# Shaping a minibinder against a Mesorhizobium DUF6894 protein

A loop lysine, offering both a positive charge and a long hydrocarbon stem, marks one edge of the site studied on this DUF6894 domain-containing protein from Mesorhizobium. Nearby lies a helical face of leucine and alanine, bordered by charged residues. All structures and binding effects described here are computed, not measured.

Target sequence: MSRYFFDLRDESGSLQEDPEGQEFSDLASAEENAMASAKEILAEELLHGRPLRTGLTFEIFDENRNLVLRFPFALAAEKAGAPP

Starting minibinder, 63 residues: SDESRRRVREIYLILVNIFRSVGYPFTYDIVVKIFRQLVKQGELSRESVEEFLEELAEEEEEE

Predicted complex (target, then binder):
């Protein structure tokens, strides 16, 4: 188990730091959490009348503040089946 | 325009996928609220959205 921090970067470059983090068995599990969390954020914002903000990004850090993964919210907004 | 109508359908499919994945209710009323808000914000054409919502309502009436 390792602790990962899910900082939220918006399109303006503002960063909302995750002060607590969460423990996962590996980075792949942390990425699955990022996908689920991004979808929840997008859905909640849409339900409250805010725009679809696919320009958001999770910047995932380990306990030593190394950036181990960047997860763009666009991945959570799947476009499979959309015509080009 | 055709591009505006395509964008509306693309966004609809994105919404279906997101809401299905999180398990949130995704009803016609919710679709209407979201799309009309997107029109108000200038993200989508009012004409294209209203056309799509009318088509979607007709599909719900079919068996």
């Amino acid at each position: 188990m390792s602790r990962y921090f899910f900082d939220l970067r918006d399109e303006s470059g503002s960063l909302q730091e995750d002060p607590e983090g969460q423990e996962f068995s590996d980075l792949a599990s942390a990425e699955e959490n990022a996908m689920a969390s991004a979808k929840e954020i997008l859905a909640e914002e849409l339900l409250h009348g805010r725009p679809l903000r696919t320009g958001l990004t999770f910047e995932i850090f380990d306990e030593n503040r190394n950036l181990v993964l960047r997860f763009p919210f666009a991945l959570a907004a799947e476009k499979a089946g959309a015509p080009p | 325009s055709d591009e505006s109508r395509r964008r509306v359908r693309e966004i609809y499919l994105i919404l279906v996928n997101i809401f299905r994945s999180v398990g949130y209710p995704f009803t016609y009323d919710i679709v209407v609220k979201i799309f009309r808000q997107l029109v108000k914000q200038g993200e989508l054409s009012r004409e294209s959205v209203e056309e799509f919502l009318e088509e979607l309502a007709e599909e719900e009436e079919e068996e």

Initially, the binder's first helix lays L15, I18, F19 and V22 along the target helix spanning K39 to L47, while its I14 and N17 meet target residues A77 to K79. Binder Y24, in the following loop, reaches target E44, and the second helix approaches target L46 and G49. Each step modifies the incumbent, the best design so far.

## 1. S21G and Q37N

Predicted affinity following S21G and Q37N turns out much higher. In the first helix, S21 hydrogen-bonds to target K39, which glycine only grazes. In the second, the shorter N37 gives up a hydrogen bond to the target's G49 backbone. Binder N17 now bonds to K39, so removing the serine may free that lysine for a better partner, although neither swap is tested alone. Both are carried forward.

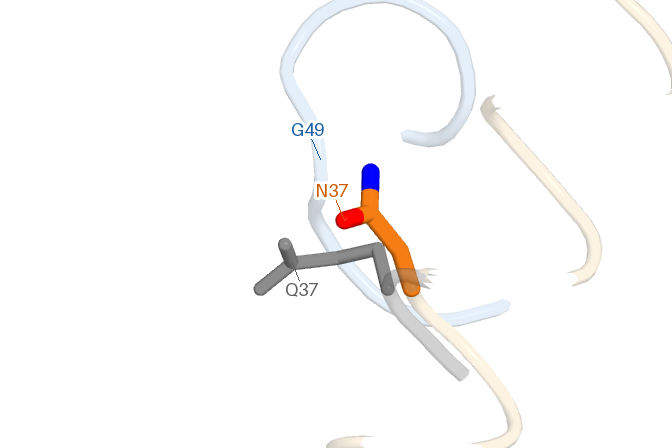
Q37N beside target G49, with the old side chain gray, the new one orange and the target blue. The close-ups each come from a single predicted structure, whose polar contacts are dashed; some don't hold up in repeat predictions, and the text doesn't count them.

## 2. I14Q and A57R

The I14Q, A57R variant is predicted to bind more tightly than the incumbent. Q14 preserves the isoleucine's contacts with target A77 and K79, reaches L52 and hydrogen-bonds to the A77 backbone. Binder E10 also gains a salt bridge to K79. Position 57, in the third helix, stays off the target, making the new amide the likelier contributor. Both swaps are kept.

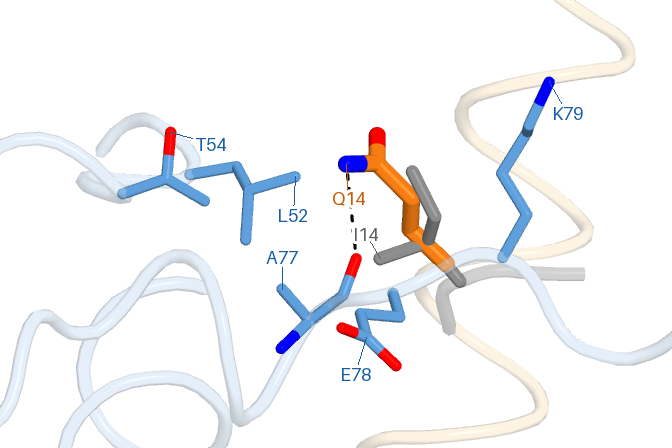
I14Q among target L52, A77 and K79.

## 3. V22A and Y24W

There is reason to expect that V22A with Y24W makes binding much weaker. A22 still touches target K39 and E40, but offers less surface than valine. W24 retains the tyrosine's contacts with target A43 and L47 but loses its hydrogen bond to E44. Thinner packing or the bulkier ring could be responsible, and the incumbent stands.

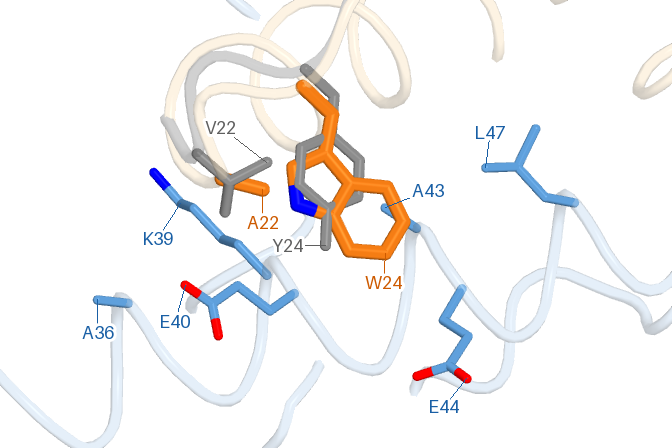
Y24W and V22A with target K39, E40, A43, E44 and L47.

## 4. E10Q, L13N, Q14L and N17T

For E10Q, L13N, Q14L and N17T together, the computed result is a large loss of binding. The variant cannot be placed reliably on the target. In the incumbent, E10 pairs with target K79, while L13, Q14 and N17 hydrogen-bond to the target backbone between A76 and A80. Removing the charge and the amides at 14 and 17 plausibly undoes this network. The swaps are discarded.

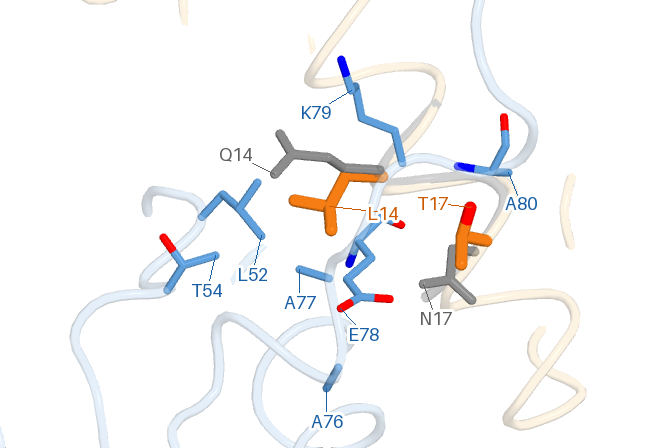
Q14L and N17T overlaid on the earlier pose, near target L52 and A76 to A80.

## 5. F19L and Y24F

Modelled affinity following F19L and Y24F turns out far lower. Binder F19 and Y24 both rest on target A43 and L47, with the tyrosine also bonding to E44. The swaps remove a ring and a hydroxyl, perhaps loosening this patch, though the new arrangement is uncertain. Neither is kept.

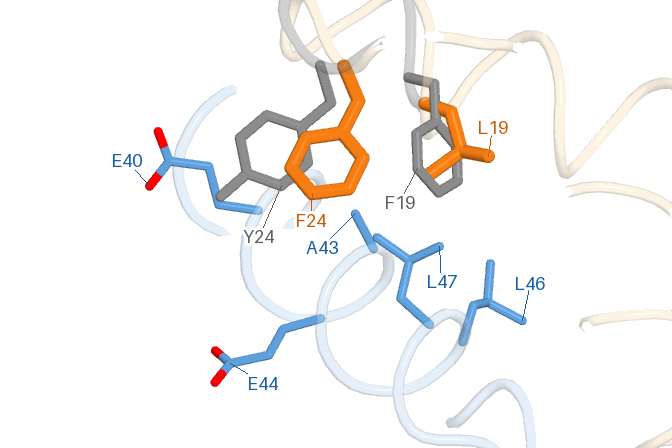
Y24F and F19L with target A43, E44 and L47.

## 6. E10Y and V22Y

The E10Y, V22Y variant is predicted to bind far less tightly than the incumbent. No dependable binding geometry emerges. Tyrosine cannot reproduce E10's salt bridge to target K79, and may be too large where V22 fits against target K39 and E40. The incumbent remains.

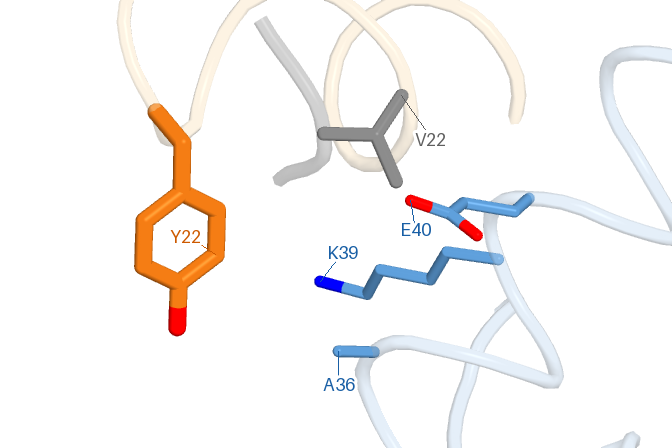
V22Y superimposed on the earlier pose, beside target A36, K39 and E40.

## 7. L13I and F19R

L13I with F19R is expected to weaken binding greatly. The variant's placement is unresolved, leaving the old contacts as the guide. Arginine would bring charge to the nonpolar target A43 and L47 that F19 covers, while beta-branched isoleucine might disturb the fit of position 13 against target K79 and A80. Both are dropped.

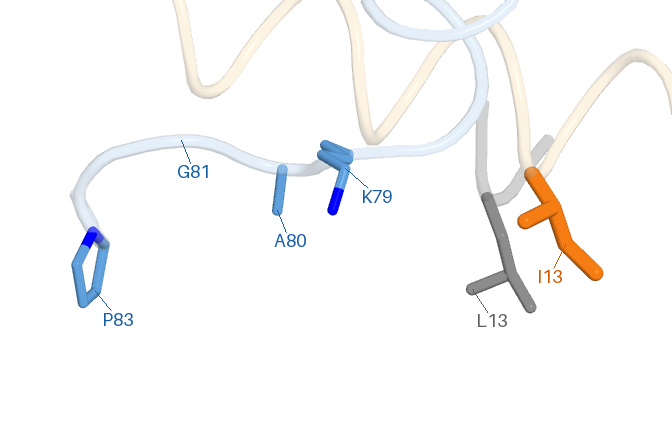
L13I near target K79, A80, G81 and P83.

## 8. L15K and I18Q

With L15K and I18Q, the prediction is a large loss relative to the incumbent. L15 only brushes target L46, but I18 nestles among K39, L42, A43 and A77. Burying a polar amide there is probably costly, although no reliable complex is available to show it. The pair is rejected.

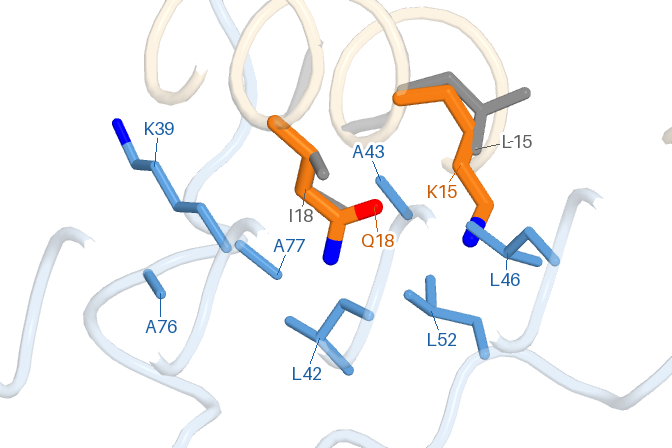
I18Q and L15K laid onto the earlier pose, with target K39, L42, A43, L46 and A77.

## 9. L13G, Q14I, Y24R and E60G

Computed affinity after L13G, Q14I, Y24R and E60G turns out much lower. Positions 13 and 14 lose their hydrogen bonds to the target backbone at A80 and A77, and binder V16 leaves A80. R24 trades the tyrosine's contacts for a salt bridge to target E40, apparently without making up the deficit. Position 60 stays outside the interface. The incumbent holds.

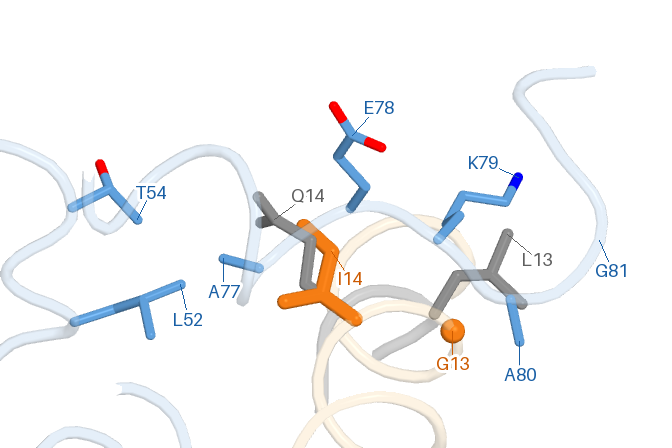
Q14I and L13G beside target L52, A77, K79 and A80.

## 10. L13G, Q14I, V31A and S48A

The L13G, Q14I, V31A, S48A variant is predicted to bind less tightly. Here G13 keeps the backbone bond to target A80, though not the leucine's packing. I14 again cannot bond to target A77, and binder N17 loses its bond to K39. Since positions 31 and 48 lie off the interface, the first-helix swaps are the likelier cause. None is retained.

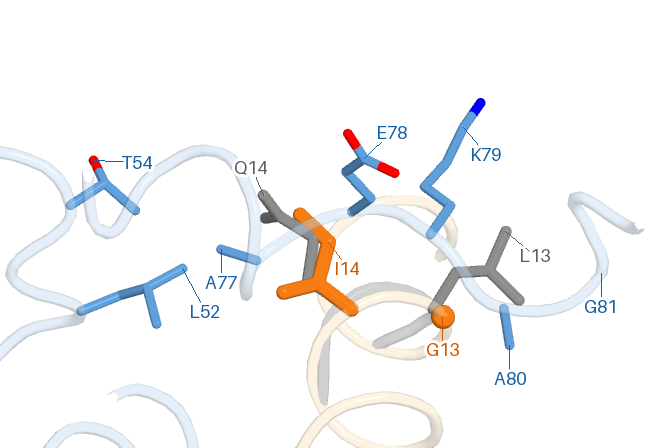
Q14I and L13G with target L52 and A77 to G81.

## 11. R20E and F26L

There is reason to expect that R20E with F26L makes binding stronger. Neither position, in the first helix and following loop respectively, steadily touches the target before or after, and binder Y24 loses contact with target A43. The contacts do not explain the gain. This variant becomes the incumbent.

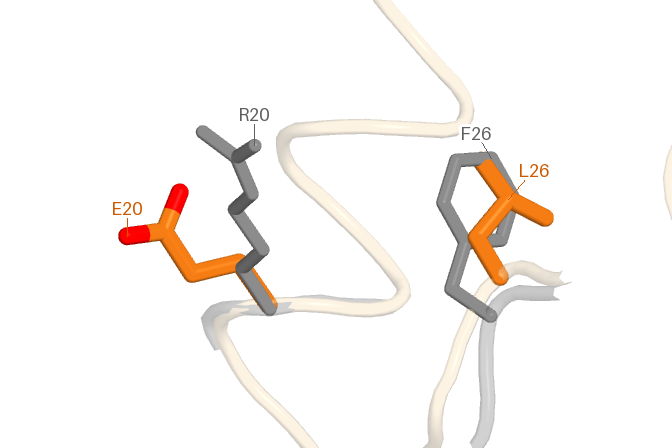
R20E and F26L, with no target residue near enough to draw.

## 12. V16M, F19G, V22A and I34L

For V16M, F19G, V22A and I34L, modelled binding falls far below the incumbent's. The variant finds no trustworthy placement. Glycine removes the ring covering target A43 and L47, and alanine trims the side chain against K39 and E40, probably hollowing out the interface. The swaps at I34, which meets target L46, and V16, currently out of contact, may also contribute. All are set aside.

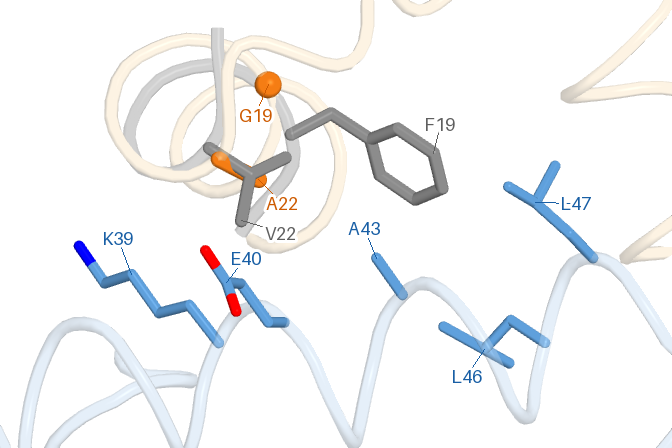
V22A and F19G overlaid on the earlier pose, with target K39, E40, A43 and L47.

## 13. Y24I and V31A

Predicted affinity following Y24I and V31A is essentially unchanged. By now Y24 rests only on target L47, which isoleucine just skims, and position 31 remains out of contact. Binder V22 and L13 gain packing on target A43 and A80 respectively, while I18 loses it on K39, so the changes may cancel. The incumbent stays.

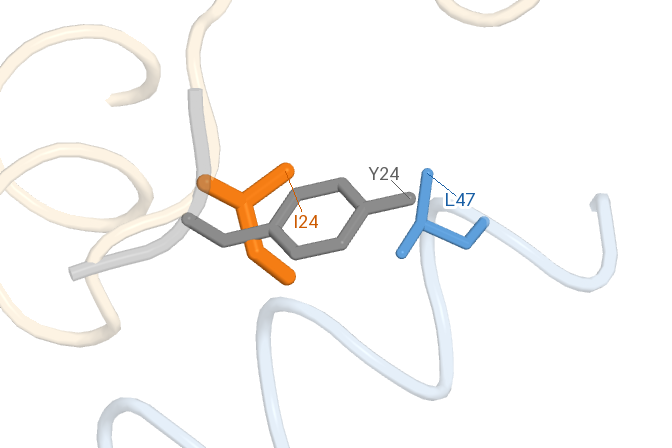
Y24I beside target L47.

## 14. R5L, I11M, Y24I and V32A

The R5L, I11M, Y24I, V32A variant is predicted to bind more tightly. Again I24 makes only glancing contact with target L47, and binder V22 gains target A43. Positions 5, 11 and 32 have no lasting target contact. Comparison with step 13 suggests that one or more helps indirectly, but the contacts do not show how. All four swaps are adopted.

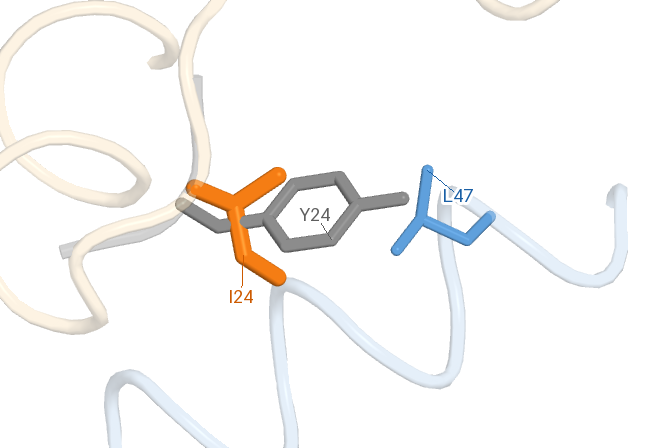
Y24I and the neighbouring target L47.

## 15. E10W and L13M

E10W with L13M is expected to make binding much weaker. W10 forfeits the salt bridge to target K79, and M13 scarcely reaches that lysine and loses the backbone bond to A80. Binder Q14 also loses its bond to target A77. New contacts from binder M11 to L52 and N17 to A77 apparently cannot compensate. Neither swap is kept.

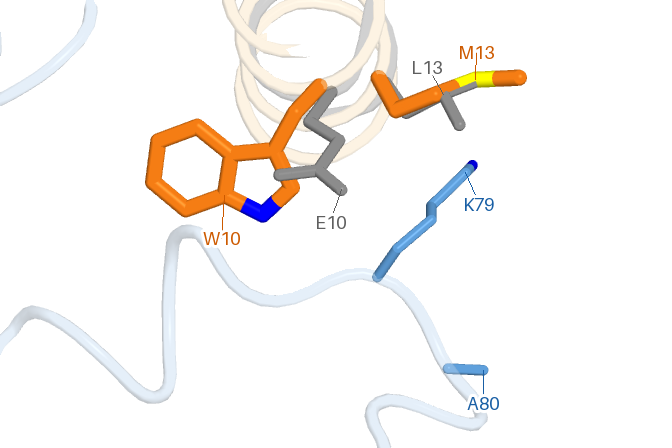
E10W and L13M with target K79 and A80.

## 16. N17M and Q41F

For N17M and Q41F, the computed result is a large loss of binding. N17 hydrogen-bonds to target K39 and the A76 and E78 backbone, while second-helix Q41 bonds to the G49 backbone and leans on P51. Their nonpolar replacements hold no steady contact, the binder shifts, and its E10 separates from target K79. The amides may therefore help fix its orientation. The incumbent is retained.

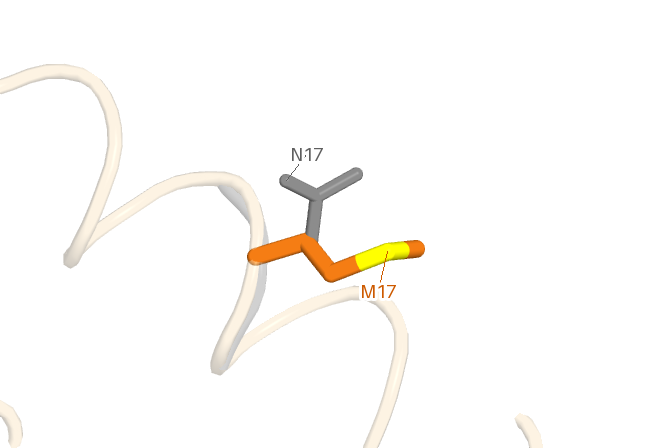
N17M with the old binder laid onto the new pose and no target residue close enough to draw.

## What the target asks of a binder

The best design comes from step 14 and carries R5L, I11M, I14Q, R20E, S21G, Y24I, F26L, V32A, Q37N and A57R. It is predicted to bind far better than the start, through a confidently modelled interface.

Final sequence: SDESLRRVREMYLQLVNIFEGVGIPLTYDIVAKIFRNLVKQGELSRESVEEFLEELREEEEEE

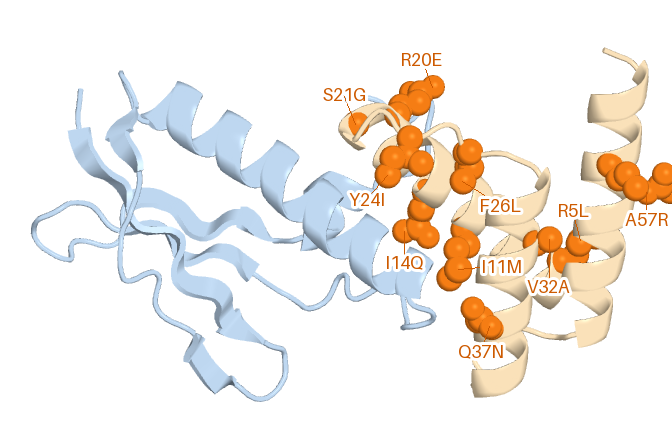
The final complex, with the target pale blue, the binder pale orange and side chains that differ from the start as orange spheres.

The predictions favor a nonpolar centre, with binder I18, F19, V22 and I34 covering the target helix from K39 to L47. Beside it they favor an acid at position 10 for target K79, leucine at 13 and valine at 16 against A80, and amides at 14 and 17 for the backbone from A76 to E78, with N17 also engaging K39. Binder N37, L38 and the Q41 amide meet the target loop at G49 and P51.

Position 24 accepts isoleucine, and the original hydrogen bonds from 21 and 37 appear dispensable. Because every swap comes with others, individual preferences remain inferences. Within that limit, the predictions favor avoiding polar or smaller side chains in the centre, bulky aromatics at 10 and 22, and nonpolar replacements for the amides at 14, 17 and 41.